Biochemist: The target is a plasmid stabilization protein from unclassified Elusimicrobiota.

Target sequence: MRIRYLTSFTRTFEYLSQQEQTKTADTISELVNFLDKKTHPSKGLGVKKLRKNLYEVRVNIKTRILFKILPDLIAFVIIGSHDEIKRYLNNL

Starting nanobody: QVQLQESGGGLVQPGGSLRLSCSASGSGVSFAIMGWYRQALGKQRELVANIRKKVAPIYIDSVKGRFTISRDNAKNMVYLQMNSLKPEDTAVYFCNAVPPGRDLTQFGDEYWGQGTQVTVSS

The two are predicted to dock like this:
Amino acid sequence: MRIRYLTSFTRTFEYLSQQEQTKTADTISELVNFLDKKTHPSKGLGVKKLRKNLYEVRVNIKTRILFKILPDLIAFVIIGSHDEIKRYLNNL
Amino acid sequence: QVQLQESGGGLVQPGGSLRLSCSASGSGVSFAIMGWYRQALGKQRELVANIRKKVAPIYIDSVKGRFTISRDNAKNMVYLQMNSLKPEDTAVYFCNAVPPGRDLTQFGDEYWGQGTQVTVSS
Repeated sequence: MRIRYLTSFTRTFEYLSQQEQTKTADTISELVNFLDKKTHPSKGLGVKKLRKNLYEVRVNIKTRILFKILPDLIAFVIIGSHDEIKRYLNNL
Repeated sequence: QVQLQESGGGLVQPGGSLRLSCSASGSGVSFAIMGWYRQALGKQRELVANIRKKVAPIYIDSVKGRFTISRDNAKNMVYLQMNSLKPEDTAVYFCNAVPPGRDLTQFGDEYWGQGTQVTVSS
């Protein structure tokens, strides 16, 4: 599984607190291991499909990660609230 | 033109340690991701670990707790400290580097080293 981080992800990640950055990295690691090895995810991973090839995963009650899945590639797009992710997608 | 060169591979006994190094040369390009992949004989190349600025590293489960990836941005170097090595870690290890992606239509090109052999055998 190849991994990409878009500039928009980098920017939104850098504004997170250090505690939220750590939790975000743990969520990404769990997601990548699930997708790469087809292991059974922990029952709390919280992945939701939004559009073709576009998904979100929950980090905590307020924060989610928008990502894209392509053959042998995952691209992390943006971190934000549900409304912030919807706004990002509407402005494409 | 970017060139990646790995070093530090070799033959080691089970339980031993190795430290891989990768240098990136020939560019003013900043890399968002640097990482390590491995390919065992007859298998597909798989992610081992990656690291980027200010994000905790990502490891595959089979190496978590045994391998440590680190990065020296000033020297354009990435390292993989490999401890408690097992025969199943035997593979060619490849360095990987990726510039930032701009948007959903452009994810950035990737660069690969030529690989360094790691063999874990009693």

Structural biologist: Every structure and every effect on binding discussed here is a computer prediction, not a measurement.

Biochemist: Numbering the nanobody sequentially, the first step is P100L with D103E, both in CDR3. How does it fare?

Structural biologist: It ranks lower than the starting design, which remains our reference, the best design so far. The mutations relax a proline's backbone constraint and lengthen an acidic side chain, but neither design docks convincingly, so contacts cannot explain the difference.

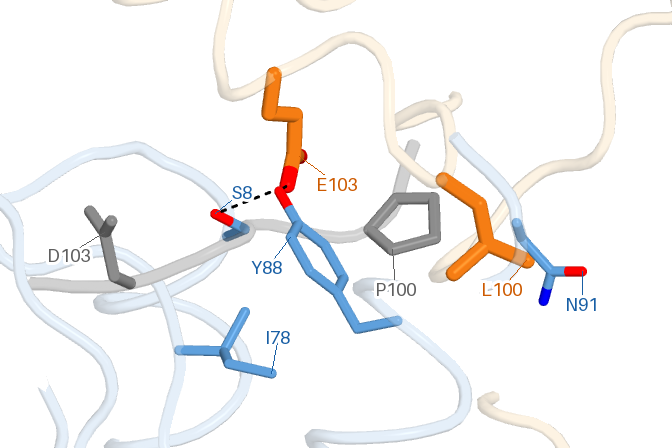
P100L and D103E near target S8, I78, Y88 and N91, with the old binder overlaid on the new pose, old side chains gray, new ones orange and target residues blue. Dashes in these pictures mark polar contacts in a single prediction; the description keeps to bonds found in a majority of the models.

Biochemist: What about A56P and I58Y in CDR2?

Structural biologist: The pair underperforms in silico and is dropped. A stiffer backbone and a larger aromatic side chain leave the nanobody's placement uncertain.

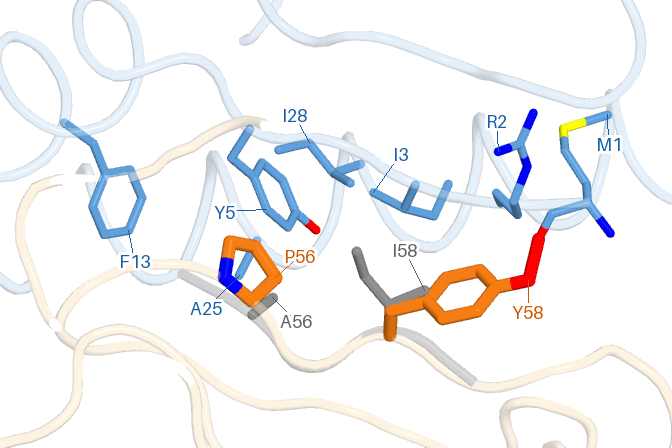
A56P and I58Y, overlaid on the old binder, with target residues including Y5, F13, A25 and I28.

Biochemist: And I33T in CDR1 with Y59S in CDR2?

Structural biologist: That is expected to reduce affinity. Both side chains become smaller and more polar, with no dependable binding mode before or after.

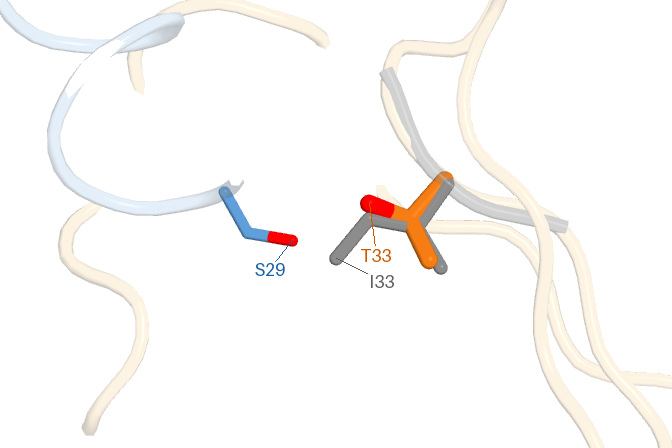
I33T near target S29, with the old binder superimposed.

Biochemist: Next come L104V and G108L in CDR3.

Structural biologist: They rank lower. One shortens a hydrophobic side chain and the other replaces a flexible glycine, but the docking is too uncertain to say why they lose.

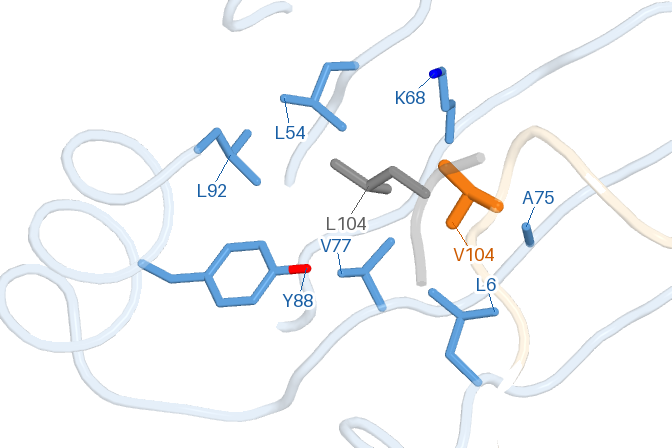
L104V with target residues including L6, K68, A75 and V77.

Biochemist: What does I58L do alone?

Structural biologist: It is predicted to weaken binding. The CDR2 side chain keeps its size and changes only its branching, and the complex stays ill-defined.

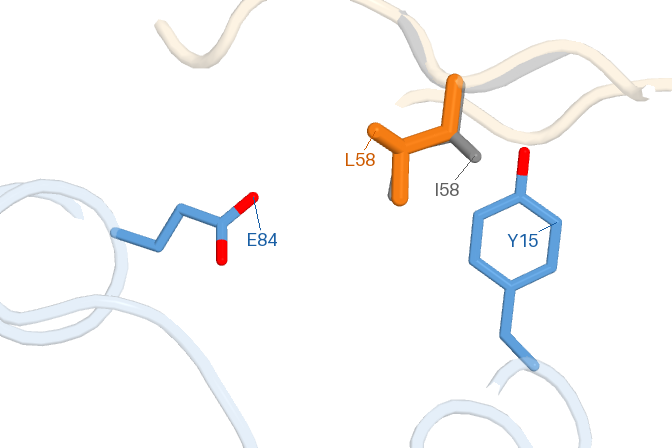
I58L near target Y15 and E84, with the old binder overlaid.

Biochemist: And D103Q?

Structural biologist: It also underperforms in silico. Removing this negative charge from CDR3 yields no trustworthy interface.

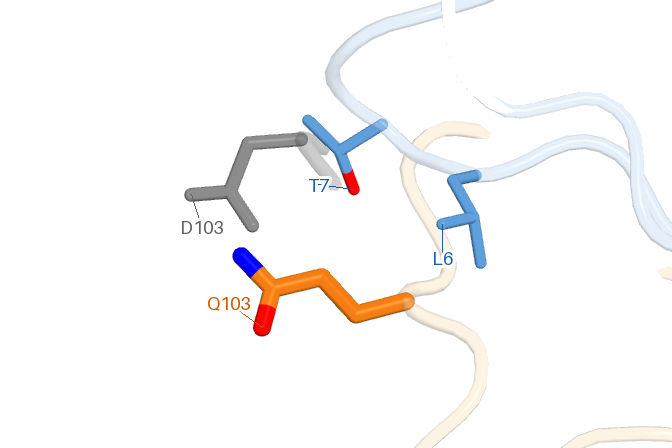
D103Q beside target L6 and T7, with the old binder superimposed.

Biochemist: How about G101L, in the same loop?

Structural biologist: The prediction is diminished binding. Leucine adds bulk and restricts the backbone, though without a settled pose I cannot tell whether either matters.

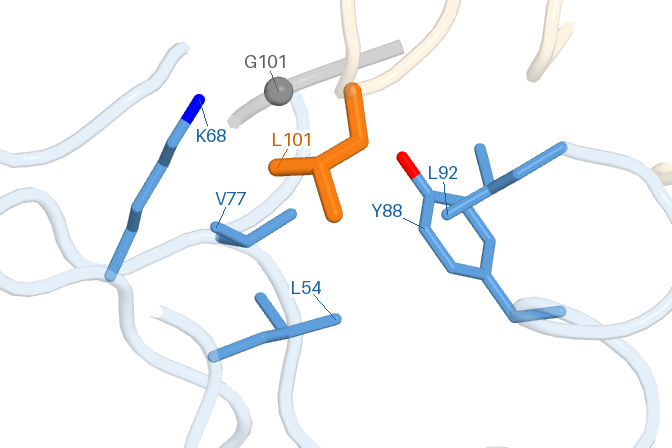
G101L, overlaid on the old binder, among target L54, K68, V77, Y88 and L92.

Biochemist: Then G101S with D103R?

Structural biologist: That ranks lower, so the starting design is still the reference. A small polar side chain and a charge reversal leave the docking unresolved.

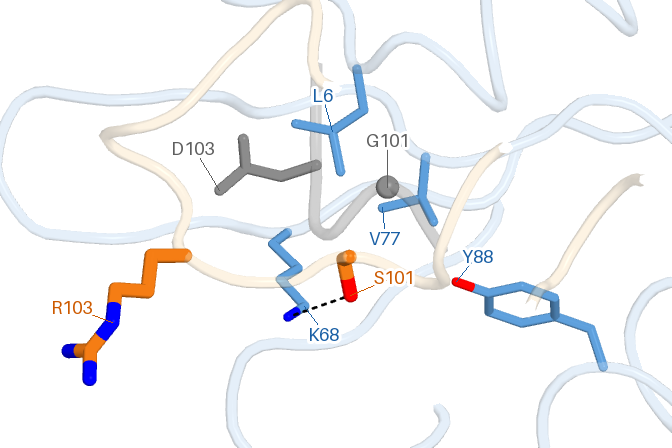
G101S and D103R near target L6, K68, V77 and Y88, with the old binder overlaid.

Biochemist: Back in CDR2, what happens with R52M?

Structural biologist: It is predicted to strengthen binding greatly and becomes the reference. The nanobody now has a well-defined pose, with M52 nestled against target Y5, F9 and F13. Those rings make a hydrophobic patch, where burying arginine's charge would probably be costly. Methionine is also long and flexible, but uncharged, which likely lets it fit. With just one mutation in this step, the credit belongs to position 52.

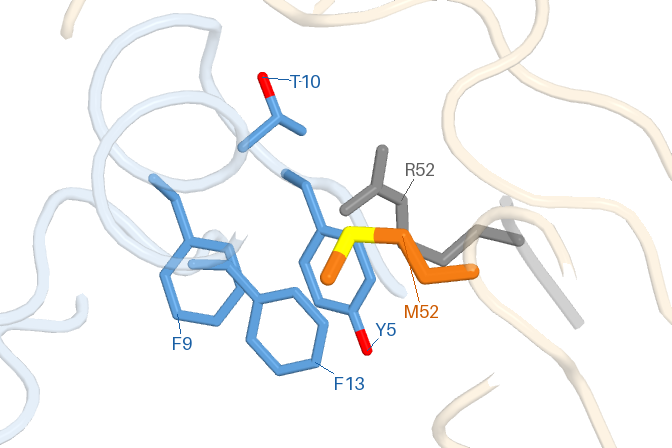
R52M with target Y5, F9, T10 and F13.

Biochemist: Building on that, what do M52F and G101S do together?

Structural biologist: They are expected to reduce affinity, so we keep M52 and G101. F52 meets the same target rings as methionine. In CDR3, G101 makes backbone-to-backbone hydrogen bonds with target Y5 and T7, whereas serine keeps the bonding to T7 but loses Y5. The backbone of binder L104 also loses its hydrogen bond to target K68, although L104 gains contact with target L6 and framework L47 with target I3. The disturbed CDR3 bonding may be responsible, but the two mutations are not separated here.

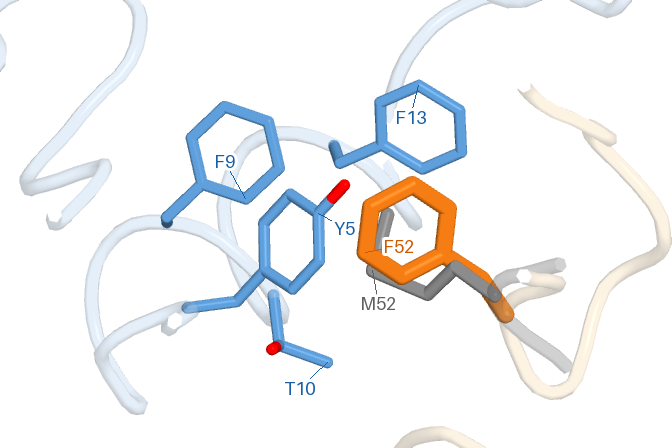
M52F with target Y5, F9, T10 and F13.

Biochemist: What about D103G?

Structural biologist: It underperforms in silico and is set aside. Aspartate and glycine both merely graze target L6. Framework Y37 even gains a hydrogen bond to the backbone of target I3, and binder L47 comes to rest against that residue, so the contacts do not account for the result. Glycine might make the loop too flexible, but that is a guess.

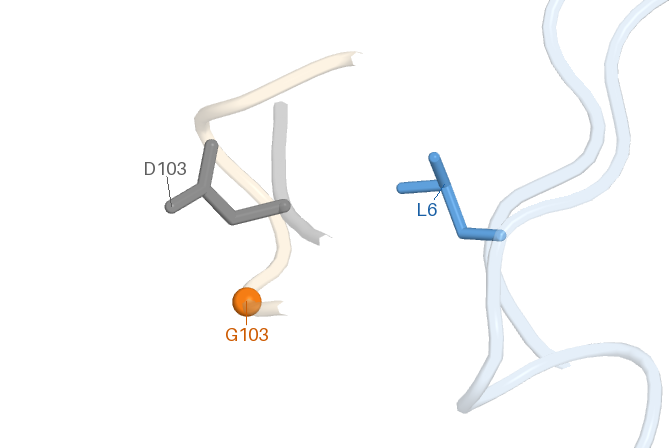
D103G beside target L6.

Biochemist: Next is I33Y with M52F.

Structural biologist: This pair is predicted to boost binding, and both mutations enter the reference. In CDR1, I33 lies against I3, R4 and Y5 of the target's first strand. Tyrosine keeps the contact with R4 and Y5, and adds hydrogen bonds to R4 and to the backbone of Y5. A ring with a hydroxyl seems suited to a strand offering both surface and polar partners. F52 stays against target Y5 and F13, exchanging F9 for T10.

The framework engages too: Y37 hydrogen-bonds to the backbone of target I3, L47 touches I3, and R45 pairs backbones with target M1. Against that, binder K53 loses its salt bridge with target E14, and binder A56 and I58 lose contact with target F13 and S29, respectively. The tyrosine's bonds are a plausible source of the gain, but neither mutation is isolated. Evidently F52 can belong to a losing or a winning pair.

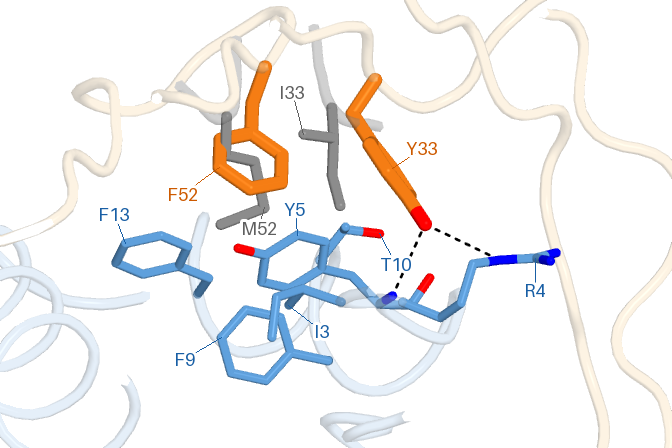
I33Y and M52F with target I3, R4, Y5, F9, T10 and F13.

Biochemist: How do K53R and A56V in CDR2 compare with that?

Structural biologist: They outperform it in silico and are carried forward. Neither lysine nor arginine at 53 holds a lasting contact with the target. A56 only brushes target F13 and Q21, while V56 sits against helical Q21 and hydrogen-bonds to it through its own backbone. Valine's extra bulk may seat the loop better on the helix, though I cannot exclude a contribution from R53. In CDR3, L104 trades target V77 and L92 for A75, and F107 leaves target L70.

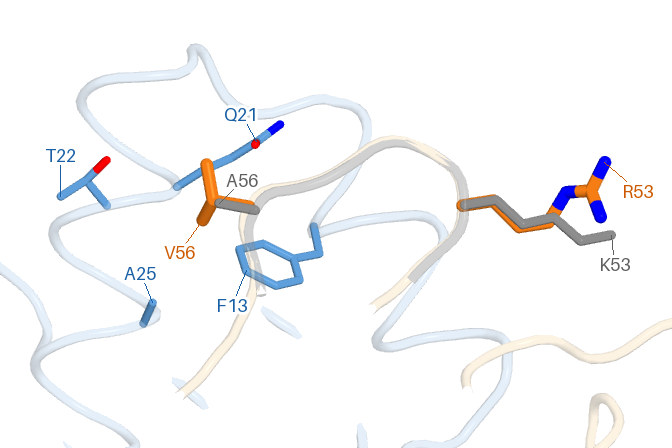
K53R and A56V with target F13, Q21, T22 and A25.

Biochemist: What does L104F do in CDR3?

Structural biologist: Predicted binding is essentially unchanged, and the reference keeps leucine. L104 touches target L6, L70 and A75. Phenylalanine retains L70 and reaches K68, but gives up L6 and A75. The larger ring appears to swap one hydrophobic fit for a comparable one.

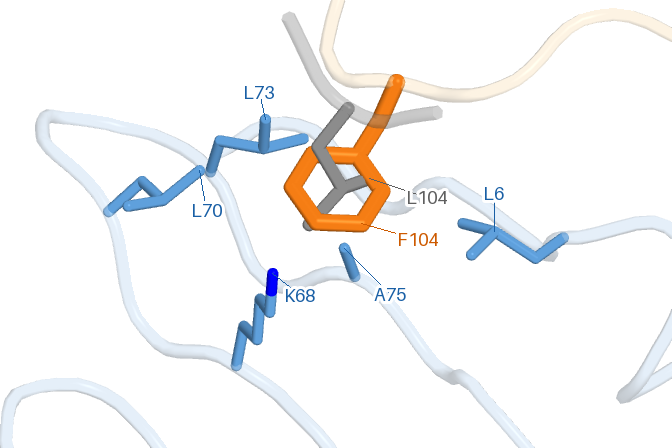
L104F among target L6, K68, L70, L73 and A75.

Biochemist: And Y33Q with F52I?

Structural biologist: They are predicted to diminish binding and are not kept. Glutamine touches target Y5 and hydrogen-bonds to the backbone of I3 and Y5, but loses both the packing and the hydrogen bond that tyrosine has with target R4. I52 meets target Y5, T10 and F13, as phenylalanine does, with a smaller side chain. Elsewhere, binder K54 loses target E14, while binder N50 gains contact with target I3 and binder D61 a hydrogen bond to target S29. Losing R4, or losing aromatic surface at either position, could explain the drop.

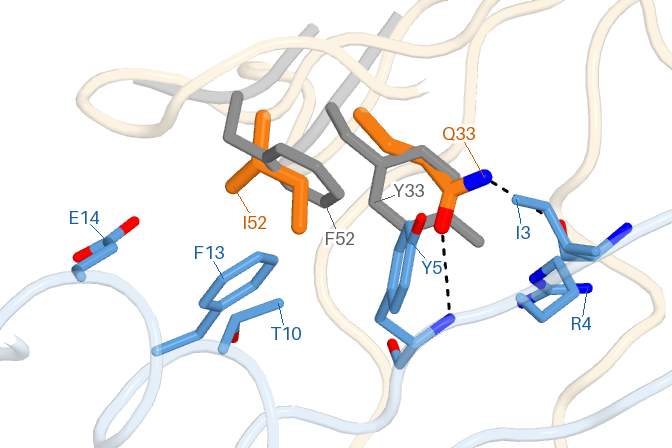
Y33Q and F52I with target I3, R4, Y5, T10, F13 and E14.

Biochemist: What happens with F107D in CDR3?

Structural biologist: It ranks about level with the reference, which stays as it is. F107 leans on target L73, whereas aspartate finds no stable partner. Since replacing a ring with a charge makes so little difference, that contact is probably peripheral.

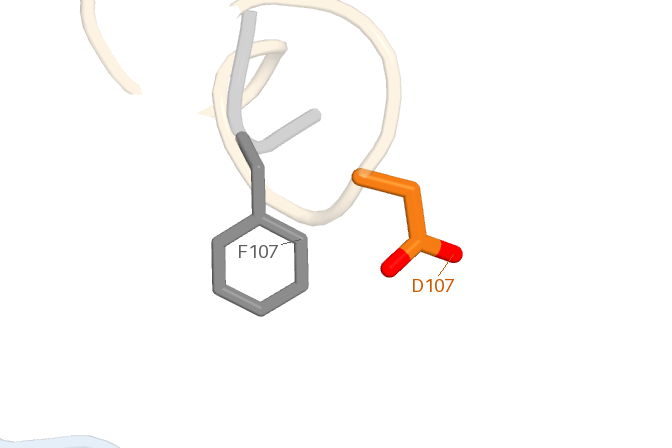
F107D with the old binder overlaid and no target residue near enough to draw.

Biochemist: Now Y33I together with I58Y?

Structural biologist: That is expected to reduce affinity sharply, and it is discarded. Isoleucine at 33 keeps only its contact with target Y5, without the tyrosine's hydrogen bonds. I58 sits between strand residue Y5 and helix residues A25 and I28 of the target. Y58 instead lies farther along that helix, touching V32 and hydrogen-bonding to D36.

The whole pose shifts. Framework Y37 loses target R2 and I3, and R45 loses its backbone pairing with target M1. Binder F52 picks up target F9, binder V56 reaches target A25, and binder R53 forms a salt bridge with target E14, but these apparently cannot compensate. Tyrosine may be too big for the space at 58. Still, the earlier references have a defined pose with I33, so this could be mainly a steric problem or the combined cost of both mutations.

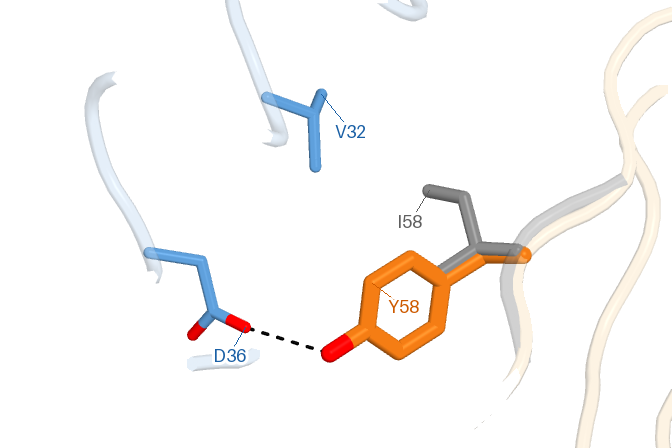
I58Y near target V32 and D36, with the old binder superimposed.

Biochemist: And F107A?

Structural biologist: It leaves predicted affinity about the same, so F107 stays. Alanine, like aspartate, gives up the contact with target L73 and makes no consistent replacement. That supports the idea that this ring contributes little.

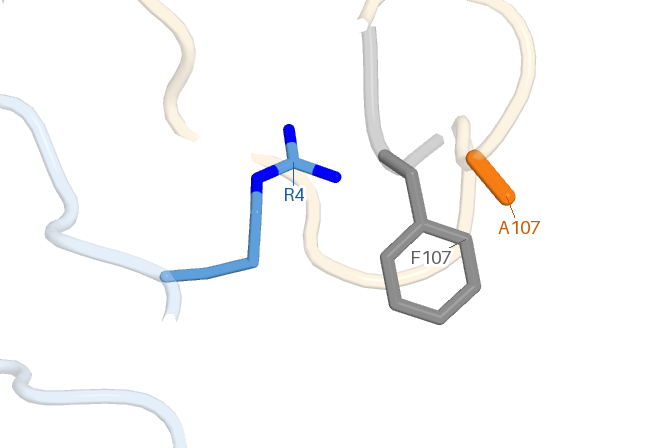
F107A with target R4 and the old binder overlaid.

Biochemist: Which design is best overall?

Structural biologist: The reference reached with K53R and A56V. Relative to the start it carries I33Y, R52F, K53R and A56V, ranks far higher and has a confidently predicted interface.

Final nanobody: QVQLQESGGGLVQPGGSLRLSCSASGSGVSFAYMGWYRQALGKQRELVANIFRKVVPIYIDSVKGRFTISRDNAKNMVYLQMNSLKPEDTAVYFCNAVPPGRDLTQFGDEYWGQGTQVTVSS

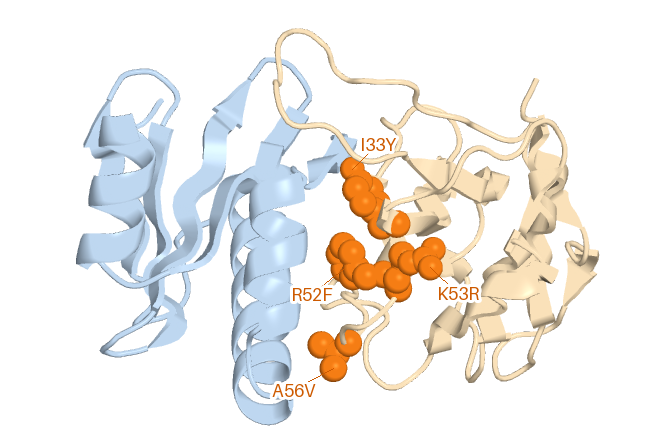
The whole final complex, with the target pale blue, the binder pale orange and side chains that differ from the start as orange spheres.

Biochemist: So what does this target want from a binder?

Structural biologist: Above all, the predictions favor an uncharged, hydrophobic side chain at binder position 52, such as methionine or phenylalanine, against target Y5 and F13. The favored design also holds the target's N-terminal stretch, with Y33 bonding to R4 and Y5, framework Y37, R45 and L47 along M1 to I3, and the backbone of G101 bonding to T7. On the helical side it places compact hydrophobic residues, V56 against target Q21 and I58 against target Y5, A25 and I28. Salt bridges join binder E110 to target R2 and R4, and binder K64 to target D26, although no step tests them.

Binder position 104 accepts leucine or phenylalanine beside target L70, and 107 tolerates small or charged replacements. The predictions argue against arginine at 52 and glycine at 103. With less certainty, because these mutations come in pairs, they also disfavor serine at 101, giving up tyrosine at 33 and putting a bulky ring at 58.